# Antibody side chains at the surface of an NTF2 fold protein

An arginine sits between a proline and a glycine in a loop of our target, a bacterial NTF2 fold domain-containing protein. The site spans this loop and neighbouring strands, and the binder is an antibody Fv. Every structure and binding outcome here comes from computation, and none has been measured.

Target sequence: MNLSHREPSLFSKTAWAVVFALLFSSVAIAEHSYTPPQGFVPDERTAISVAEAILTPIYGSNKIRSERPFKAMLKGDVWVVSGSLPRGWGGGVAVIELRKDDGRVLRVSHGK

Starting binder: VH: QVQLQQPGTDLVKPGASVKLSCKASGYTSTNSYMHWVKQRPGQGLEWIGNIIISNGNTNQNEKFKNKATLTVDKSSSTAYMHLSSLTSEDSAVYYCAIVVSRQLYWGQGTTLTVSS VL: DIVMTQSQKFMSTSVGDRVSVTCKASQNVDFRVAWYQQKPGQSPKALIYSASTRYSGVPDRFTGSGSGTDFTLTISDVQSEDLTEYFCEQSSDGTSTFGGGTKLEIK

Predicted starting complex, target first:
């Protein structure tokens, strides 16, 4: 009962600190998201798949299918993904910019 | 099968005008662009412009805006390029080209000779 | 005005070799580059569009690569019929300009 100026016994204080550290460690591990070493958009194939999934509801499935194959280039840590048209089609193509690390959409356009 | 027919040669005098033709066949008309390309002997290709077959709308290289006028006759599926104020610099092969079903088709070209 | 520069006007190669023809755009054109082959006395033949997509019927020894400003046409197993002239083209903004051409010659 004389605990006002005394730290808990080494066992009690250590046990509480270990339990608290284990609880924080368990909660921190359970709450930590996985961060892949290559980012959430690690390669061209993934960038194209994400791009088509995002662009399809924006521009419609018929239009996005008509602009295949989509191409991706990595500029720094940003995927630039665009559709394709042969010479003479006159229209623009869908373009999307995705951050490699977290998949954030930075820009969407369809040209003129 | 898609085909573009162009006259093989045309001979004209300096200062005259000429109307080059490109007849398209073997496809269903849609939003297809007919392109025109110039090639002088021993030189590269120059894009002149294009025209939408179905409505006659054009895009042109600024260099050719005062030289070439693009038109189309939908009923005969024939594109035309009118070249005015001809000089020796206009002596070249002129190609038409069209994209249909993700393929690019070229005419055989018309060799235009501007000579006195 | 977007200028397309093919810095090598002539290149020497041999049948069976791997050769790369380069093209540089004066500004960003994304993937809007096409490649053409032209044999003497013939109309151009389309090889590649959108930087790297082959037209139907084009042999797979022809590959296109690049984006932005730097583009390459690679022929991986040169055949005798490939010893001719190659042009790049950009079609950004609904207009088009061609490179000056690169002639492949027998070494």
């Amino acid at each position: 009962m004389n605990l006002s100026h005394r730290e808990p016994s080494l066992f009690s204080k250590t046990a509480w600190a270990v339990v608290f550290a284990l609880l924080f460690s368990s909660v921190a591990i359970a709450e930590h998201s996985y961060t892949p070493p290559q980012g959430f958009v690690p390669d061209e194939r993934t960038a194209i798949s994400v791009a088509e999934a995002i662009l399809t509801p924006i521009y419609g499935s018929n239009k996005i299918r008509s602009e295949r194959p989509f191409k991706a280039m990595l500029k720094g840590d940003v995927w630039v993904v665009s559709g394709s048209l042969p010479r003479g089609w006159g229209g623009g193509v869908a373009v999307i910019e995705l951050r490699k690390d977290d998949g954030r959409v930075l820009r969407v356009s369809h040209g003129k | 099968q898609v085909q573009l027919q162009q006259p093989g040669t045309d001979l004209v005098k300096p200062g005259a005008s000429v109307k080059l033709s490109c007849k398209a066949s073997g496809y269903t008309s849609t939003n297809s662009y007919m392109h025109w390309v110039k090639q002088r002997p021993g030189q590269g290709l120059e894009w002149i412009g294009n025209i939408i077959i179905s409505n006659g709308n054009t895009n042109q290289n600024e260099k050719f805006k005062n030289k070439a006028t693009l038109t189309v006759d939908k009923s005969s599926s024939t594109a035309y390029m009118h070249l005015s104020s001809l000089t020796s610099e206009d002596s070249a092969v002129y190609y038409c080209a069209i994209v249909v079903s993700r393929q690019l088709y070229w005419g055989q070209g018309t060799t235009l000779t501007v000579s006195s | 005005d977007i200028v397309m520069t093919q810095s090598q006007k002539f290149m020497s190669t041999s049948v069976g070799d791997r050769v790369s023809v380069t093209c540089k755009a004066s500004q960003n054109v994304d993937f809007r580059v096409a490649w053409y082959q032209q044999k003497p006395g013939q109309s151009p033949k389309a090889l590649i569009y959108s930087a790297s997509t082959r037209y139907s019927g084009v042999p797979d020894r022809f590959t296109g690569s690049g984006s932005g400003t730097d583009f390459t046409l690679t022929i991986s197993d040169v055949q005798s019929e490939d010893l001719t002239e190659y042009f790049c083209e950009q079609s950004s903004d609904g207009t088009s300009t061609f490179g000056g051409g690169t002639k492949l010659e027998i070494k």

H: and L: mark the binder's heavy and light chains, each numbered sequentially rather than by an antibody scheme. Unprefixed residues belong to the target. Each variant is compared with the parent sequence, the best design up to that point.

## H:V99W and L:Y49L

This pair probably impairs binding, according to the prediction. In the parent, H:Val99 of CDR-H3 rests against Pro86, Arg87 and Trp89, while the framework residue L:Tyr49 covers Leu85 and Pro86. The variant has no reliable pose, so its contacts are unknown. Tryptophan may crowd the loop, or leucine may cover too little of it.

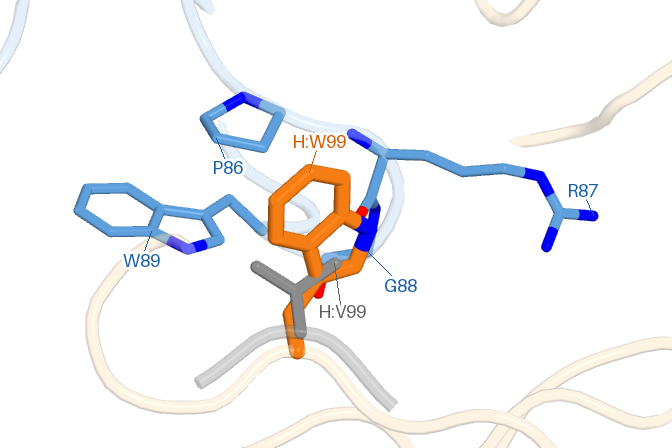
H:V99W laid onto the parent's pose near Pro86, Arg87 and Trp89, with the old side chain gray, the new one orange and target residues blue. These views use one predicted model apiece and draw its polar contacts as dashes; the text counts only contacts that most of the models share.

## L:S50H

Predicted affinity after L:S50H is reduced. L:Ser50, in CDR-L2, touches Ser84 and hydrogen-bonds to the Leu85 backbone. The histidine variant cannot be placed with confidence. Approaching a backbone this closely plausibly requires a small side chain.

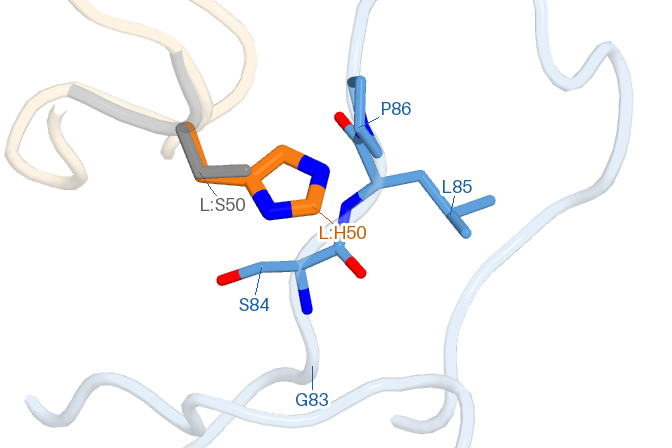
L:S50H overlaid on the parent's pose beside Ser84 and Leu85.

## L:S52L

The computed effect of L:S52L on binding, judged against the parent sequence, is a reduction. The CDR-L2 serine hydrogen-bonds to Lys71 on a target strand. Leucine has no hydroxyl to accept that bond, which may explain why no dependable pose emerges.

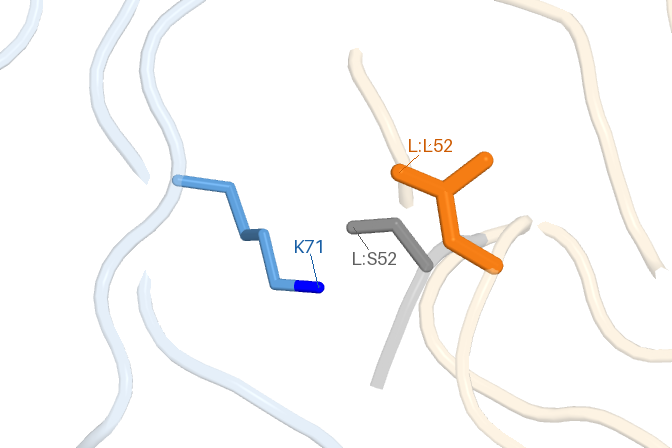
L:S52L beside Lys71.

## H:Y33T, L:S52A and L:Y55Q

Together, these mutations are expected to impair binding. H:Tyr33 of CDR-H1 lies against Gly88, Trp89 and Gly90, and L:Tyr55 of CDR-L2 against Pro86. Both rings go, along with the hydroxyl that L:Ser52 offers Lys71. The resulting pose is uncertain, and no single loss can be blamed.

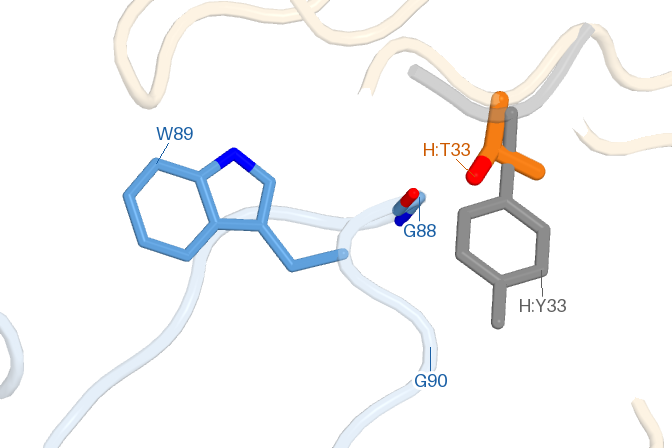
H:Y33T superposed on the parent's pose near Gly88, Trp89 and Gly90.

## H:R102Y, H:Q103E and L:T53N

Modelled affinity after these three mutations is reduced. In CDR-H3, H:Arg102 hydrogen-bonds to the backbones of Ser66 and Arg68 and leans on Pro86 and Trp89, while H:Gln103 has no lasting contact. L:Thr53 of CDR-L2 touches Pro69 and hydrogen-bonds to Lys71.

No convincing complex is predicted. A rigid tyrosine may be unable to replace a flexible cation reaching toward backbone carbonyls, although the other mutations could contribute.

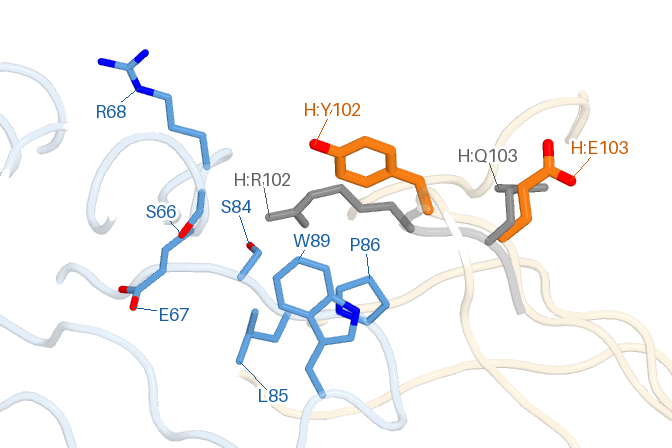
H:R102Y and H:Q103E laid onto the parent's pose near Ser66, Arg68 and Pro86.

## L:T53A, L:Y55D and L:E89L

The predicted effect of this combination is weaker binding than the parent's. L:Glu89 of CDR-L3 forms a salt bridge with Arg87, which leucine cannot do. Alanine also trims the side chain facing Pro69 and Lys71, and aspartate replaces a ring on Pro86 with a charge. Any of these could underlie the lack of a trustworthy pose.

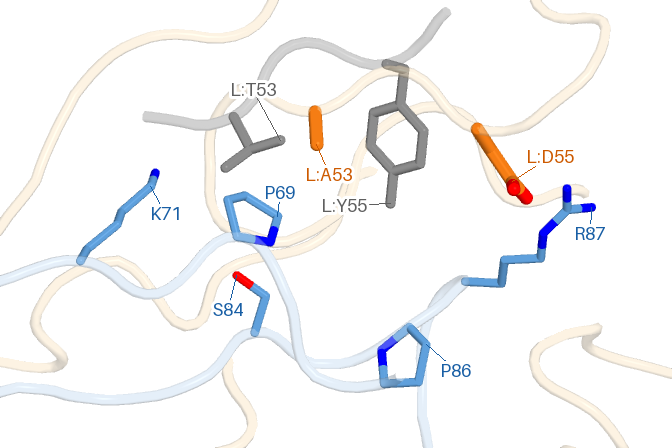
L:T53A and L:Y55D with Pro69, Lys71 and Pro86.

## L:T53L and L:E89W

This pair probably weakens binding in the model. Leucine changes the shape presented to Pro69 and Lys71, and tryptophan removes the charge paired with Arg87. Again the pose is unresolved. Both replacements of L:Glu89 point toward a need for the salt bridge, but neither is tested alone.

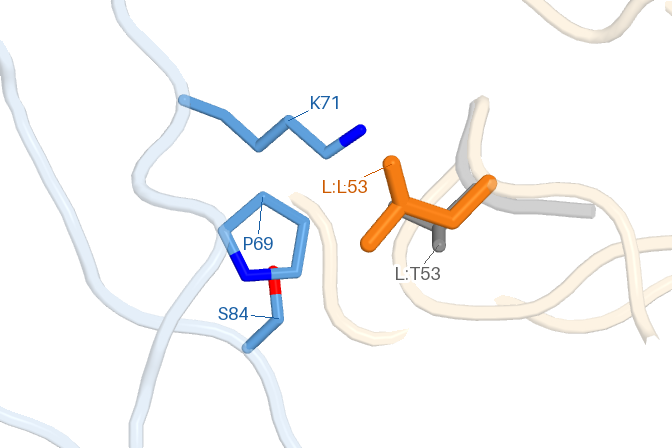
L:T53L overlaid on the parent's pose beside Pro69 and Lys71.

## H:V99F, L:F31D and L:D93P

Computed affinity after this trio is reduced. L:Phe31 of CDR-L1 covers Lys71, Ala72 and Met73, a largely nonpolar patch that should suit aspartate poorly. Phenylalanine at H:99 adds bulk against the Pro86 loop, while L:Asp93 of CDR-L3 has no consistent contact to lose. Without a credible pose, these explanations remain tentative.

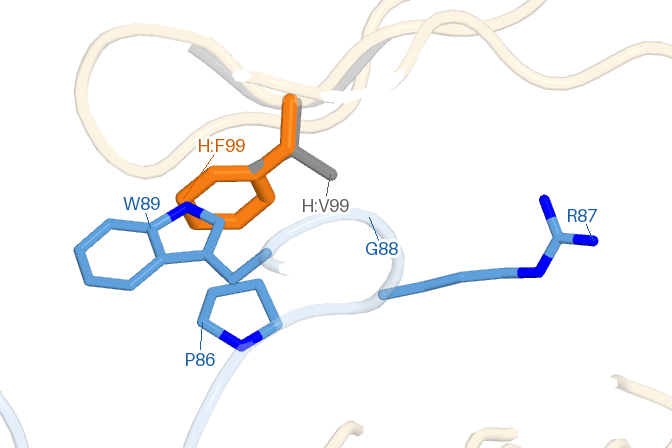
H:V99F superposed on the parent's pose near Pro86, Arg87 and Trp89.

## L:D30L

The predicted effect of L:D30L on binding, judged against the parent sequence, is an improvement. The CDR-L1 aspartate only grazes Met73, whereas leucine brushes Met73, Val80 and Val95. These contacts are light, but all three strand residues are hydrophobic, so exchanging a charge for a hydrocarbon plausibly suits them. This variant becomes the parent sequence.

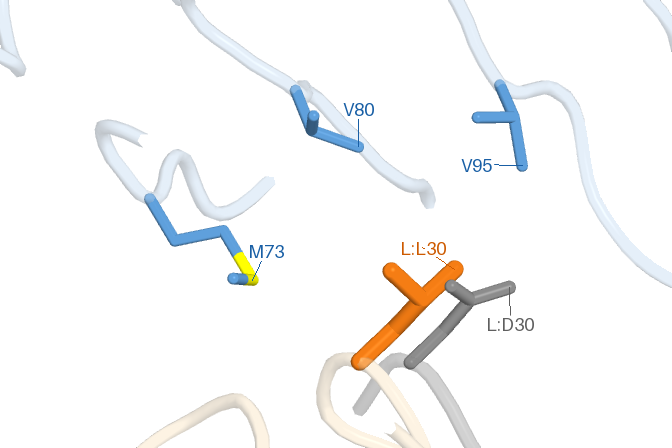
L:D30L near Met73, Val80 and Val95.

## L:Y49R

L:Y49R is predicted to impair binding greatly. The ring lying on Leu85 and Pro86 gives way to a flexible, charged chain, and the variant finds no clear pose. Tyrosine's broad, flat face seems to matter here, consistent with the earlier leucine variant.

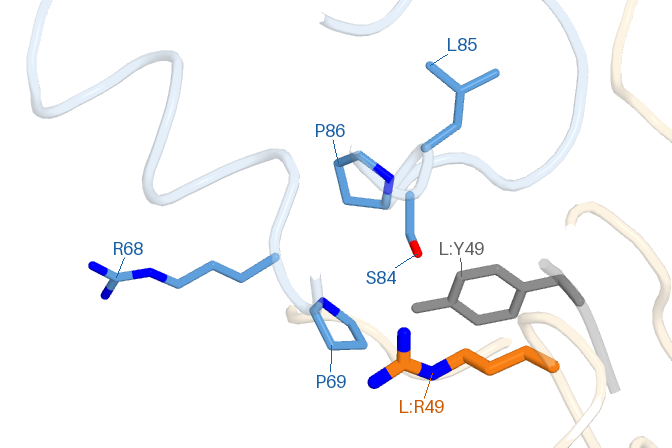
L:Y49R near Leu85 and Pro86.

## H:R102H and L:Y49M

Expected affinity after this pair is sharply reduced. Histidine is shorter than arginine and mostly neutral, so it may miss the Ser66 and Arg68 backbones. Methionine preserves hydrophobicity beside Leu85 and Pro86 but lacks the ring. The complex is too uncertain to show which matters more.

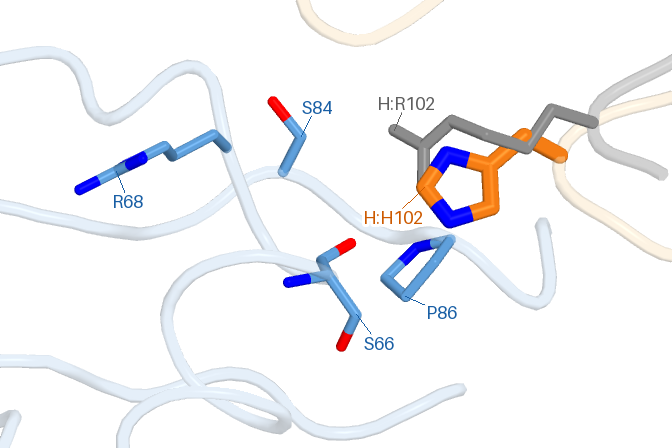
H:R102H near Ser66, Arg68 and Pro86.

## H:Y33P and H:R102K

The modelled effect of these mutations on binding is an improvement over the parent. H:Lys102 retains the Ser66 backbone hydrogen bond and the Pro86 contact, losing the bond to Arg68. Unlike tyrosine or histidine, it preserves a long, positive side chain. H:Pro33 touches only Trp89, where tyrosine also covered Gly88 and Gly90.

These diminished contacts do not explain the gain, and neither mutation can be credited alone. Both carry forward.

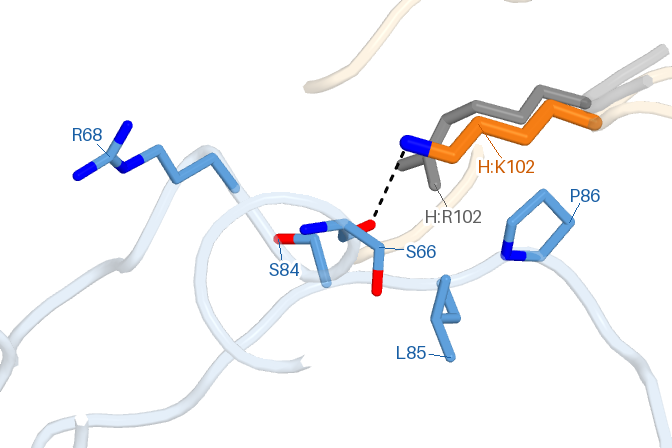
H:R102K near Ser66, Arg68 and Pro86.

## L:F31W

L:F31W probably impairs binding severely, by the prediction. Tryptophan still meets Lys71 and Ala72 but loses Met73, which L:Leu30 now rests against. Elsewhere, L:Ser50 loses its packing on Ser84, L:Thr53 its hydrogen bond to Lys71, and the framework residue L:Ser67 its contact with Met73. Such scattered losses suggest that the larger ring shifts the light chain's seating.

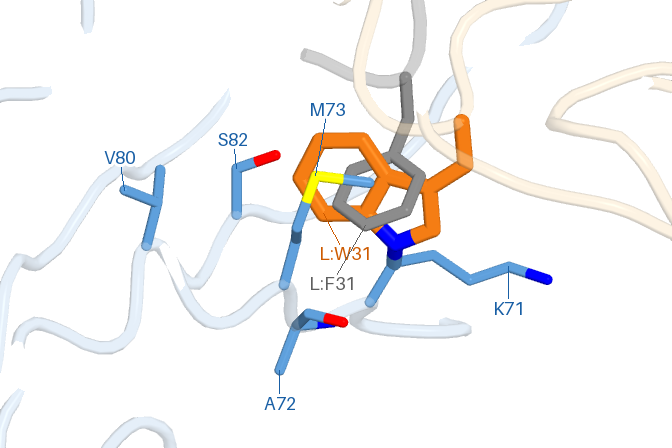
L:F31W with Lys71, Ala72 and Met73.

## H:S32T, L:N28E and L:T53V

Predicted affinity after these three mutations is improved. L:Val53 trades threonine's hydrogen bond to Lys71 for packing against Pro69. Valine keeps threonine's branched shape, unlike the asparagine, alanine and leucine tried in earlier combinations.

In CDR-L1, L:Glu28 skims Met73 and Lys75 just as asparagine did, though its charge may complement the lysine. In CDR-H1, the faint contact of H:32 moves from Trp89 to Gly88. Meanwhile, H:His35 gains packing on Gly88, L:Ser50 gains a hydrogen bond to Ser84, and H:Pro33 leaves Trp89. The benefit belongs to the set, and all three mutations are kept.

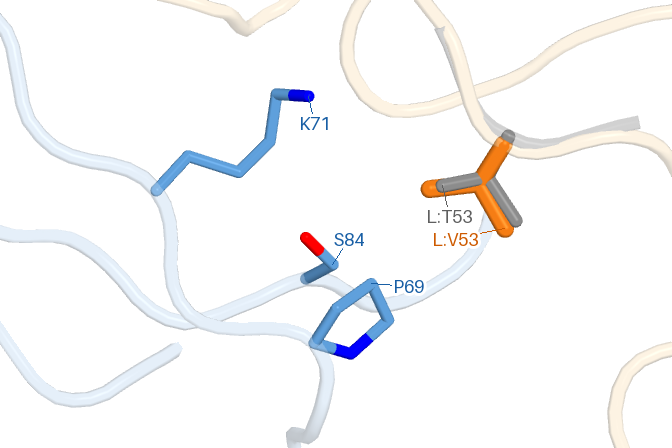
L:T53V near Pro69 and Lys71.

## L:F31L

The computed effect of L:F31L on binding, judged against the parent sequence, is a large reduction. Leucine remains hydrophobic, yet the variant yields no reliable placement over Lys71, Ala72 and Met73. Taken with the tryptophan and aspartate variants, this suggests that the patch needs phenylalanine's particular size and flatness.

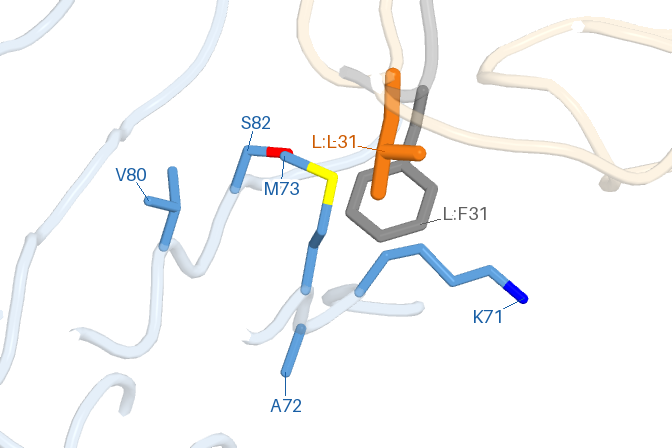
L:F31L with Lys71, Ala72 and Met73.

## The overall best design

The best design carries H:S32T, H:Y33P, H:R102K, L:N28E, L:D30L and L:T53V. It is predicted to bind far better than the starting antibody, with moderate confidence in the modelled interface.

Final binder: VH: QVQLQQPGTDLVKPGASVKLSCKASGYTSTNTPMHWVKQRPGQGLEWIGNIIISNGNTNQNEKFKNKATLTVDKSSSTAYMHLSSLTSEDSAVYYCAIVVSKQLYWGQGTTLTVSS VL: DIVMTQSQKFMSTSVGDRVSVTCKASQEVLFRVAWYQQKPGQSPKALIYSASVRYSGVPDRFTGSGSGTDFTLTISDVQSEDLTEYFCEQSSDGTSTFGGGTKLEIK

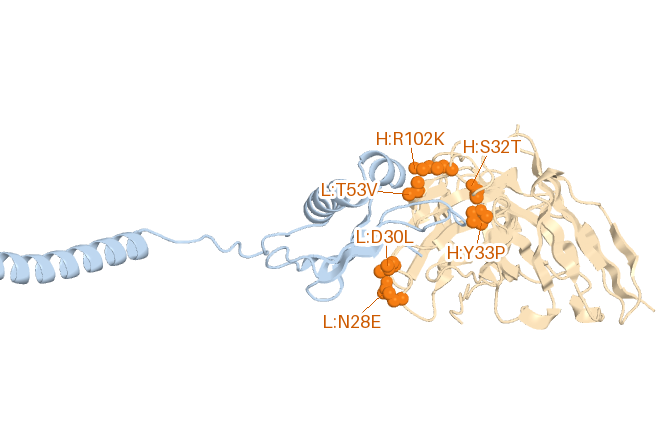
The final complex, with the target pale blue, the binder pale orange and side chains that differ from the start as orange spheres.

## What this target wants from a binder

On the strands, the predictions favor phenylalanine at L:31 over Lys71, Ala72 and Met73, with leucine at L:30 against Val80. Around the loop, they favor tyrosine at L:49 on Ser84 through Pro86. Small hydroxyl-bearing side chains suit L:50 and L:52, which hydrogen-bond to Ser84 and Lys71.

Evidence from combined mutations is less direct. It supports glutamate at L:89 for Arg87, a long cation at H:102 for the Ser66 backbone, L:Tyr55 and compact H:Val99 on Pro86, and L:Val53 on Pro69.

The predictions argue against resizing L:Phe31, removing the L:Tyr49 ring or putting bulky residues at L:50 and L:52. More tentatively, they discourage aromatics at H:99 or H:102 and leaving Arg87 without its acidic partner.